# A nanobody on the helical face of a FaeA/PapI regulator

The surface that this nanobody covers is largely helical, with nonpolar side chains at its center and charged ones around its rim. It belongs to a FaeA/PapI family transcriptional regulator from Escherichia and takes in the protein's N-terminal segment.

Target sequence: MWKEENTGADICERILLWMVHQRFQYGKIFLRIQNIASAMNMTAREVREYLDILLLSGAVGCTPFSPGASELWFITESVSDFICSGRADECDL

Starting binder: QVQLVESGGGLVQAGGSLRLSCAASGFTISSDVMAWYRQAPGKEREWVAAINSNGGDARYADSVKGRFTISRDNAKNTVYLQMNSLKPEDTAVYYCNVFRFEGFLSGDEYWGQGTQVTVSA

Folding the sequences together gives this model.
């Protein structure tokens, strides 16, 4: 078994940290997939894979905006509690 | 040491079914997101499916949705991929993958060595 650089885990971490930054630096709780994709220099299709993985890990959630509309993605309370509990430094990216 | 071993691949006719297994050793998978990927010759590796730690939720690539089912048996430390209605386009080496997150912001990813699936017309 092997471990590769620039893995899916690295991409997931970058997405999550960017979302954390949006939440705590700018107060943006709900994020459209198009904005996440743009920030990662990826297409929405590409970033969806990693958002689904993050969702399955419990790090993010997703709500329908409306039937047929883009989904809204957010960090879970578990992540926000983890980031803010007992940390001496801020949510620095 | 952490090890993932895939099995269950083989040659099957289009329309047929196969069930892949991925046995983990050196760690327990009960807290991890497990996934399957595949890579056809000359193509980039693509995600197929993933499942959360208790098996309560799963996600699929559009190309396999409705035909493939990911599942897990944490007591056996094993994840499965049931592949139905197979097409020649499903021909690939299938890889088991574990996403191990520590504190949400740090994650490791480990891969098996793969099992060949060949679907003949």
């Amino acid at each position: 078994m092997w471990k590769e650089e620039n893995t899916g885990a690295d991409i997931c971490e970058r997405i999550l940290l960017w979302m954390v930054h949006q939440r705590f630096q700018y107060g943006k709780i709900f994020l459209r997939i198009q904005n996440i994709a743009s920030a990662m220099n990826m297409t929405a299709r590409e970033v969806r894979e990693y958002l689904d993985i993050l969702l399955l890990s419990g790090a993010v959630g997703c709500t329908p905006f409306s039937p047929g509309a883009s989904e809204l993605w957010f960090i879970t309370e578990s992540v926000s509690d983890f980031i803010c509990s007992g940390r001496a430094d801020e949510c620095d990216l | 040491q952490v090890q993932l071993v895939e099995s269950g691949g083989g040659l099957v006719q289009a329309g047929g079914s196969l069930r892949l297994s991925c046995a983990a050793s050196g760690f327990t998978i009960s807290s991890d997101v497990m996934a399957w990927y595949r890579q056809a010759p000359g193509k980039e590796r693509e995600w197929v499916a993933a499942i959360n730690s208790n098996g309560g939720d799963a996600r699929y690539a559009d190309s396999v949705k409705g035909r493939f089912t990911i599942s897990r048996d944490n007591a056996k430390n094993t994840v499965y991929l049931q592949m139905n209605s197979l097409k020649p386009e499903d021909t690939a080496v299938y890889y088991c993958n574990v996403f191990r997150f520590e504190g949400f912001l740090s994650g490791d990813e480990y891969w098996g060595q793969g099992t060949q699936v060949t679907v003949s017309a």

Residues are numbered sequentially along each chain, without an antibody numbering scheme. All structures and effects on binding are a prediction model's estimates, presumably reasonable but never measured.

The binder's CDR3 lies across the helices, while CDR1, CDR2 and part of the framework meet the stretch from the target's Glu49 to Ser57. Each trial mutates the reference, meaning the best design so far.

## CDR3 against the helices

Trial 1 evaluates L105D/D108S, and this binder is predicted to bind far more weakly than the reference. The binder's Leu105 originally packs on the target's Leu16 and Leu17, and its Asp108 forms a salt bridge with the target's Lys3. The variant has no reliable pose. A carboxylate is costly to bury against leucines, which is a plausible cause, although the two mutations are not separated.

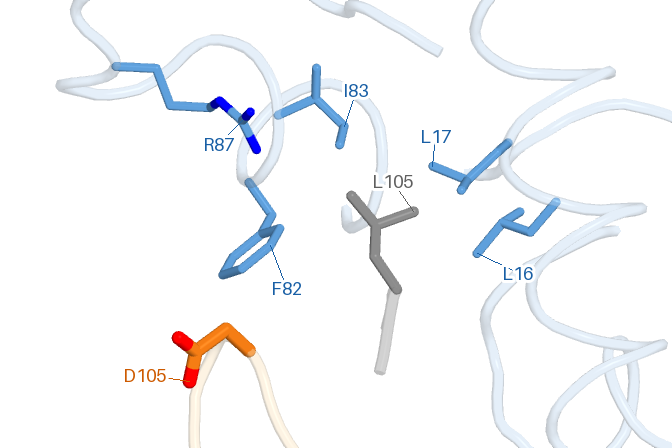
L105D overlaid on the reference pose near target Leu16 and Leu17, with the old side chain gray, the new one orange and target residues blue. Each close-up shows one of several predicted models, with close polar atoms joined by dashes; a bond that most other predictions lack is treated as absent in the text.

For V33K/F104Y in trial 2, the predicted verdict is much worse binding. In the reference, CDR1's Val33 rests on the target's Leu56 and Ser57, and CDR3's Phe104 on its Ala59, Ser78, Val79 and Phe82. The model cannot place the variant with confidence. Exchanging a compact valine for a long, charged lysine is the more drastic change and the likelier culprit.

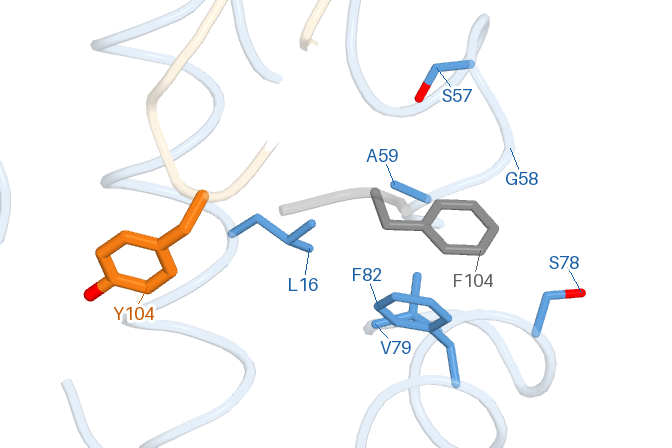
F104Y overlaid on the reference pose, with target Ala59, Ser78, Val79 and Phe82.

If we introduce F101L, as in trial 3, the model predicts looser binding. The binder's Phe101 spans the target's Cys12, Ile53 and Ser57, whereas leucine only grazes Ser57. The binder's nearby Phe99 picks up Cys12, but this apparently cannot replace the broad ring that bridges two helices.

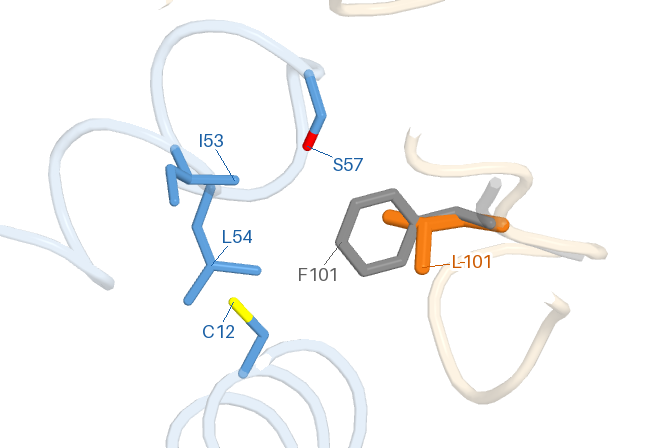
F101L with target Cys12, Ile53, Leu54 and Ser57.

Once S106F/G107D is introduced in trial 4, the predicted interaction weakens. The binder's Ser106 and Gly107 originally just brush the target's Glu13 and Ala9, respectively. The new phenylalanine packs on Ala9, the aspartate finds no lasting partner, and the binder's Phe101 loses the target's Ile53. A contact at the edge may thus come at the expense of a more central one.

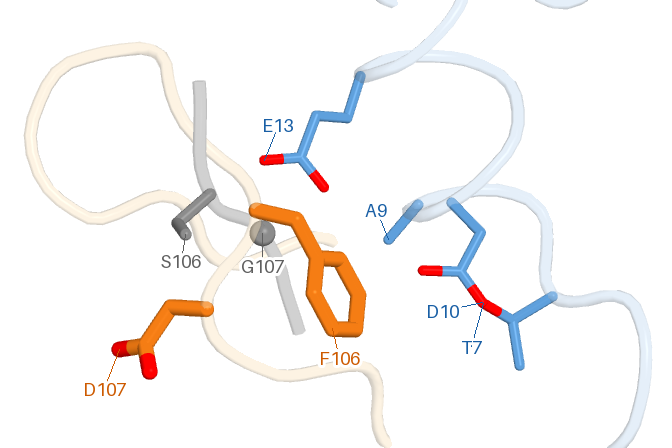
S106F/G107D with target Ala9, Asp10 and Glu13.

Trial 5, F99N/F101V, amounts to a large predicted setback. The binder's Phe99 normally covers the target's Gly8, Ala9 and Ile53, adjoining the patch under Phe101. With one ring replaced by a polar amide and the other by a short branched side chain, no convincing pose emerges, probably because too little nonpolar surface remains.

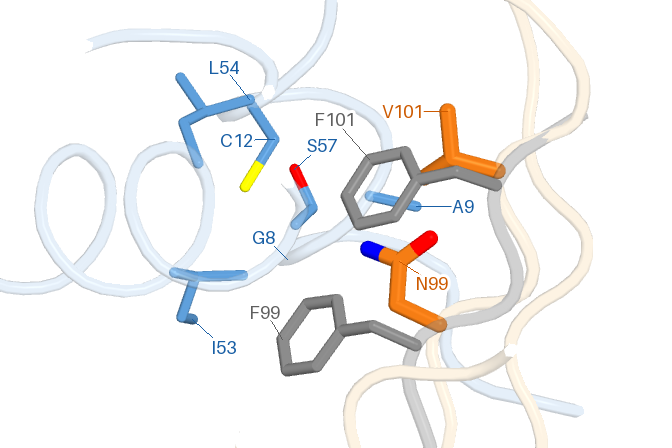
F99N/F101V with target Gly8, Ala9, Cys12, Ile53 and Ser57.

Introduced alone in trial 6, F104I lowers the predicted affinity. The phenylalanine's packing against the target's Ala59, Ser78, Val79 and Phe82 gives way to an uncertain pose. Isoleucine is also hydrophobic, so the site seems to respond to the reach and flat shape of a ring.

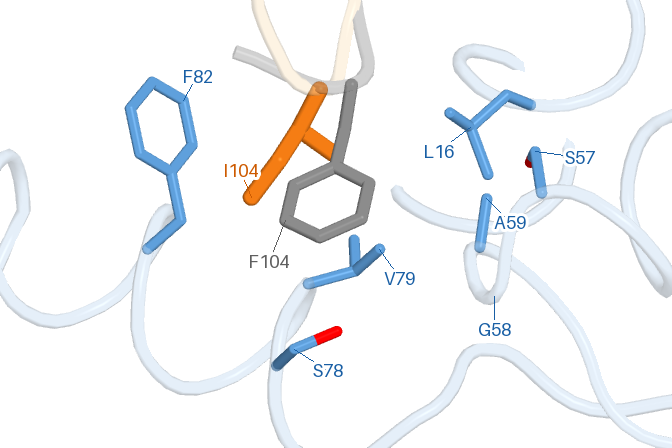
F104I with target Ala59, Ser78, Val79 and Phe82.

Trial 7 evaluates F101L/L105I, which is expected to bind more weakly than the reference. The binder's Leu101 makes only glancing contact with the target's Ala9, Leu54 and Ser57. Its Ile105 packs on the target's Phe82, leaving the Leu16 and Leu17 that leucine covers. Since F101L is unfavorable by itself, we can say only that isoleucine does not rescue it.

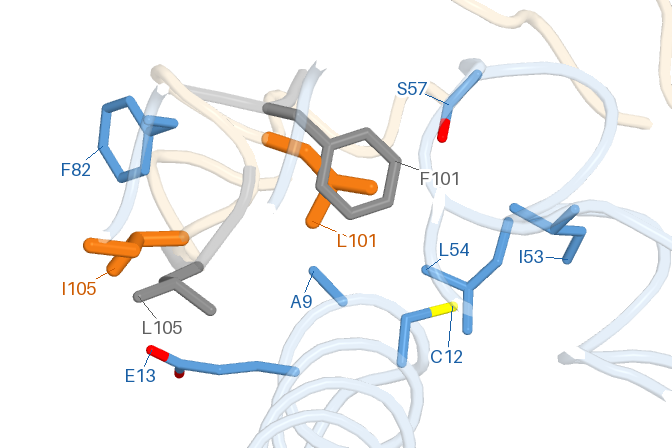
F101L/L105I with target Cys12, Ile53, Ser57 and Phe82.

## CDR2 and the middle of CDR3

For A50N in trial 8, the computed verdict is sharply worsened binding. Ala50 of CDR2 only skims the target's Leu56, yet asparagine here leaves the complex without a dependable pose. So light a contact does not explain the result, though a larger, polar side chain may crowd its neighbors around that leucine.

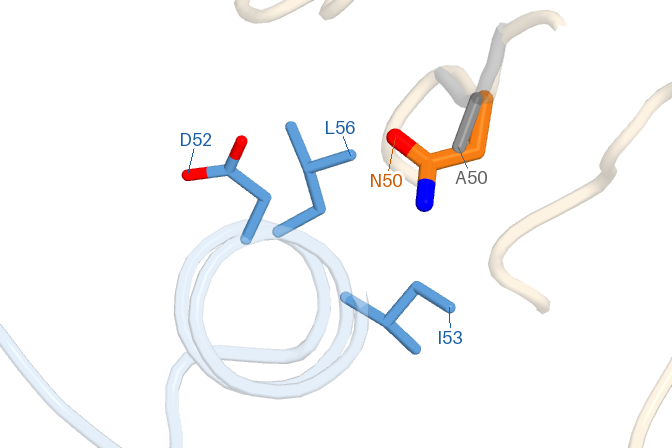
A50N overlaid on the reference pose, with target Asp52, Ile53 and Leu56.

If we introduce E102R/L105F, in trial 9, we see tighter predicted binding. The binder's Phe105 keeps the target's Leu16 and Leu17 and extends to Val20, Val79, Phe82 and Ile83, joining two helices' nonpolar faces. Neither glutamate nor arginine at binder position 102 holds a steady contact. The ring offers the visible explanation, but the charge reversal may also suit this net acidic target. This variant becomes the reference.

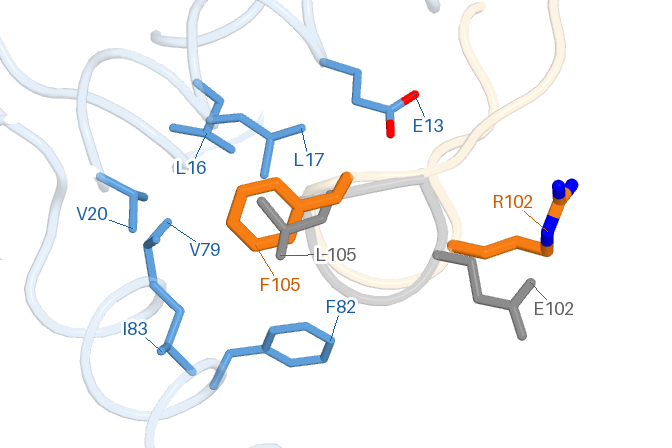
E102R/L105F with target Leu16, Leu17, Val20, Val79, Phe82 and Ile83.

## The target's N-terminal segment

Once D108K is added in trial 10, the modelled interaction strengthens. The binder's Asp108 has a salt bridge to the target's Lys3 and a hydrogen bond to Asn6, while lysine merely brushes Asn6 and Ala9. Elsewhere, the binder's Phe104, Glu109 and Trp111 gain the target's Gly58, Ala9 and Lys3, respectively, and its Phe105 loses Val20, Val79 and Ile83.

These contacts do not clearly account for the gain. A more favorable overall charge is one possibility, with the target's Glu4, Glu5 and Asp10 close along the chain. D108K is carried forward.

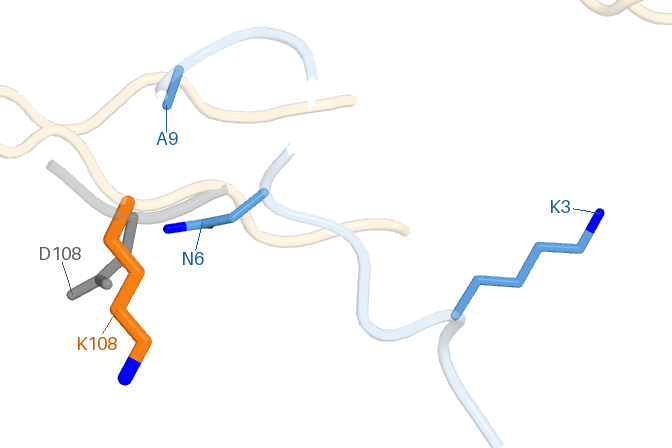
D108K with target Lys3, Asn6 and Ala9.

Trial 11, G103N/G107I, comes out as a roughly neutral change in predicted binding. The binder's Asn103 packs on the target's Phe82, which glycine only skims. Its Ile107 covers the target's Ala9, Cys12 and Glu13, and the backbone hydrogen bond at this position moves from Asn6 to Glu13. The binder's Phe101 trades Cys12 for Leu54, and its Phe105 regains Val20 and Val79. The extra packing brings no net benefit, and the reference stays.

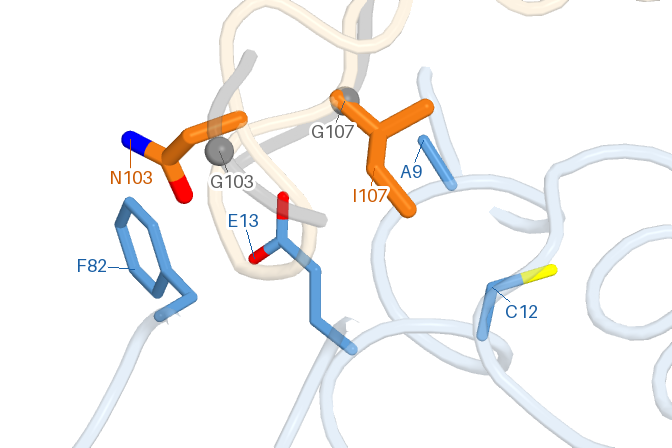
G103N/G107I with target Ala9, Cys12, Glu13 and Phe82.

Introduced in trial 12, E109Q/Y110R gives an improved predicted affinity. Like the glutamate, the binder's Gln109 packs on the target's Asn6, Gly8 and Ala9, bonds to the backbone of the latter two and keeps its own backbone bond to Asn6. Only the bond to Thr7 goes. The binder's Arg110 gives up tyrosine's packing on the target's Trp2 and grazes Lys3, while its Phe105 recovers Val20 and Ile83.

Both mutations make the binder more positive while most of the hydrogen bonding survives, which may explain their joint benefit. Both enter the reference.

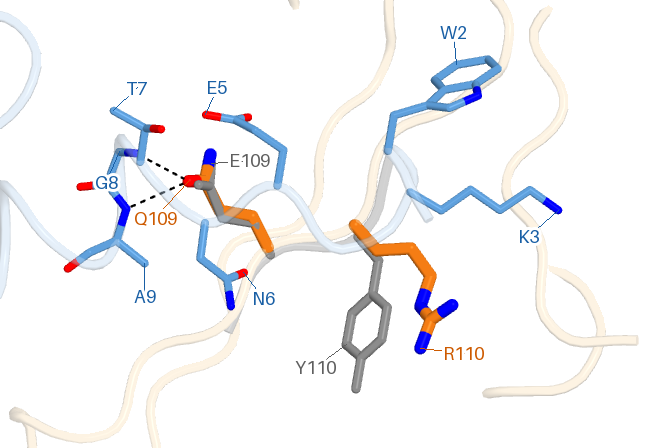
E109Q/Y110R with target Trp2, Lys3, Asn6, Gly8 and Ala9.

## The nonpolar center and its borders

Trial 13 evaluates F99I/G103F, and the predicted binding is far weaker than that of the reference. No trustworthy pose is found. Isoleucine may fail to cover the target's Gly8, Ala9 and Ile53 as Phe99 does, or a bulky ring in place of the binder's Gly103 may disturb the loop beside the target's Phe82.

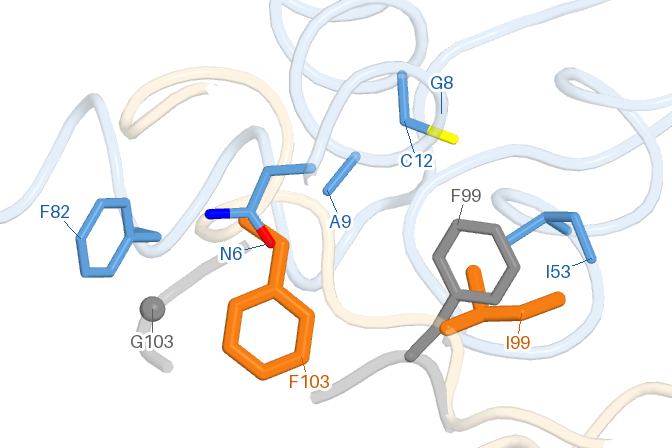
F99I/G103F overlaid on the reference pose, with target Gly8, Ala9, Ile53 and Phe82.

For I51L/F105E in trial 14, the modelled verdict is much worse binding, with the pose unresolved. Ile51 of CDR2 has only a marginal contact with the target's Leu56, whereas the binder's Phe105 sits among the target's Leu16, Leu17, Val20, Phe82 and Ile83. As in trial 1, an acid aimed at this nonpolar patch is the leading suspect.

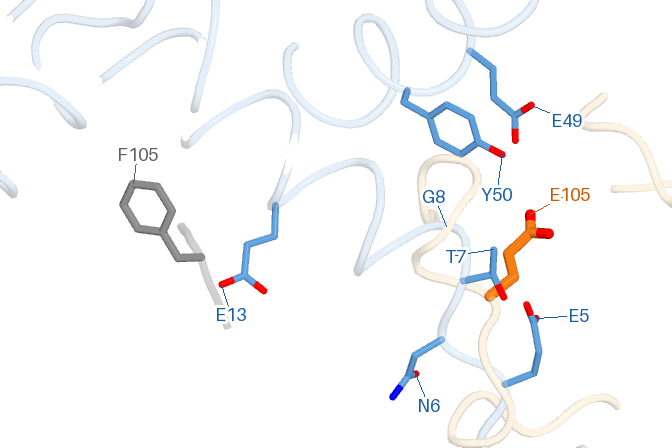
F105E overlaid on the reference pose, with target Glu5, Asn6, Glu13 and Glu49.

If we introduce F105I/Q109N, in trial 15, the model expects far looser binding and offers no confident placement. Isoleucine presents less surface than the ring to the patch around the target's Leu16, and asparagine, one carbon shorter than glutamine, may not reach the backbone of its Gly8 and Ala9. Either could be responsible.

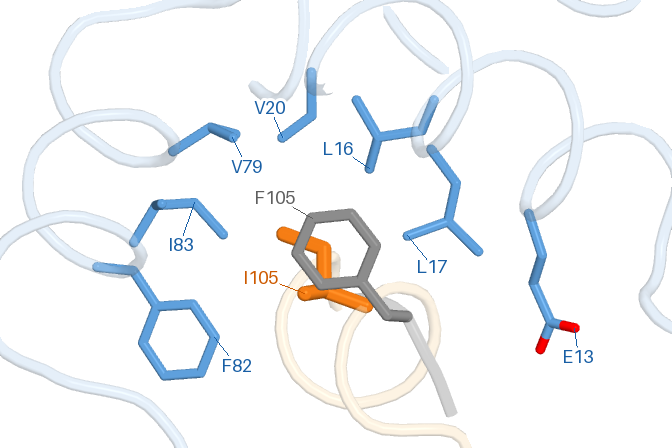
F105I with target Leu16, Leu17, Val20, Phe82 and Ile83.

Once A58M/F104Y is introduced in trial 16, the predicted interaction persists essentially unaltered. Met58 in CDR2 grazes the target's Leu56, just as alanine does. The binder's Tyr104 retains the target's Ala59, Ser78, Val79 and Phe82 and adds Gly58. The site evidently accommodates either ring, which points toward V33K as the problem in trial 2, albeit in a different background. The reference is unchanged.

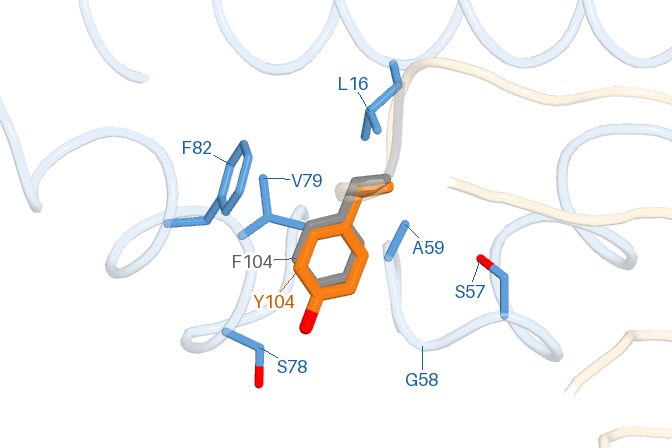
F104Y with target Gly58, Ala59, Ser78, Val79 and Phe82.

Trial 17, F99V/Q109L, is a large predicted setback, and the pose is uncertain. Both original binder residues lie against the target's Gly8 and Ala9. Valine covers less than phenylalanine, and leucine cannot make glutamine's side-chain hydrogen bonds, so the two losses may compound each other.

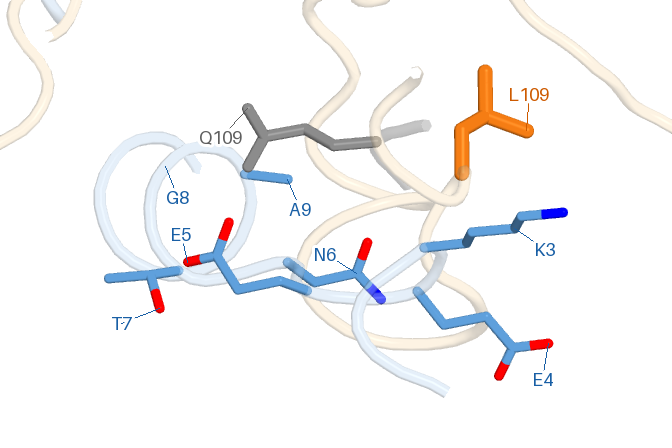
Q109L overlaid on the reference pose, with target Asn6, Thr7, Gly8 and Ala9.

Introduced in trial 18, F99L/F104Y severely compromises the predicted affinity and yields no reliable pose. Because tyrosine at binder position 104 is tolerated in trial 16, suspicion falls on F99L. The target's Gly8 and Ala9 offer a shallow surface next to Ile53, which a flat ring probably covers better than a branched chain.

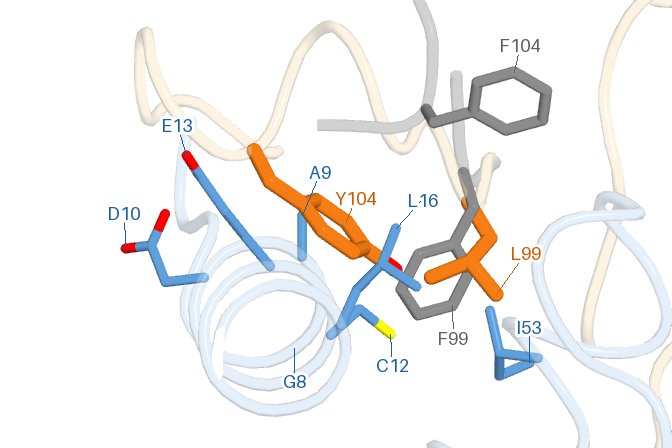
F99L/F104Y overlaid on the reference pose, with target Gly8, Ala9, Cys12 and Ile53.

## The assembled interface

The best design is the one from trial 12, carrying E102R/L105F/D108K/E109Q/Y110R. It has a confidently modelled interface and is predicted to bind far better than the starting binder.

Final binder: QVQLVESGGGLVQAGGSLRLSCAASGFTISSDVMAWYRQAPGKEREWVAAINSNGGDARYADSVKGRFTISRDNAKNTVYLQMNSLKPEDTAVYYCNVFRFRGFFSGKQRWGQGTQVTVSA

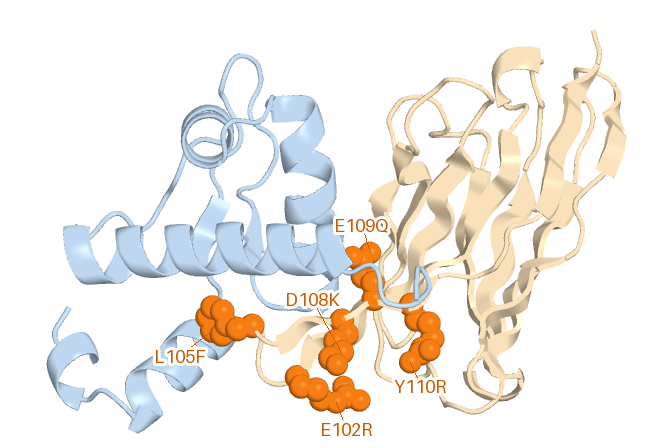
The whole final complex, with the target pale blue, the binder pale orange and side chains that differ from the start as orange spheres.

The predictions favor aromatic rings at binder positions 99, 101, 104 and 105. Phe99 covers the target's Gly8, Ala9 and Ile53, and Phe101 links its Cys12 to Ile53 and Ser57. Phenylalanine or tyrosine at 104 rests against the target's Val79 and Phe82, while Phe105 fills the patch around its Leu16 and Leu17. The evidence is most direct at 101 and 104, since 99 and 105 change only alongside other mutations.

Toward the target's N-terminus, the model favors glutamine at binder position 109, bonding to the backbone of Gly8 and Ala9. It also favors a less acidic CDR3, with lysine at 108 and, as parts of paired changes, arginine at 102 and 110. Beside the target's Leu56, it prefers the binder's small Ala50 and probably its Val33.

On these predictions, the things to avoid are smaller side chains in place of the rings, acids at 105, and larger polar residues at 33 or 50.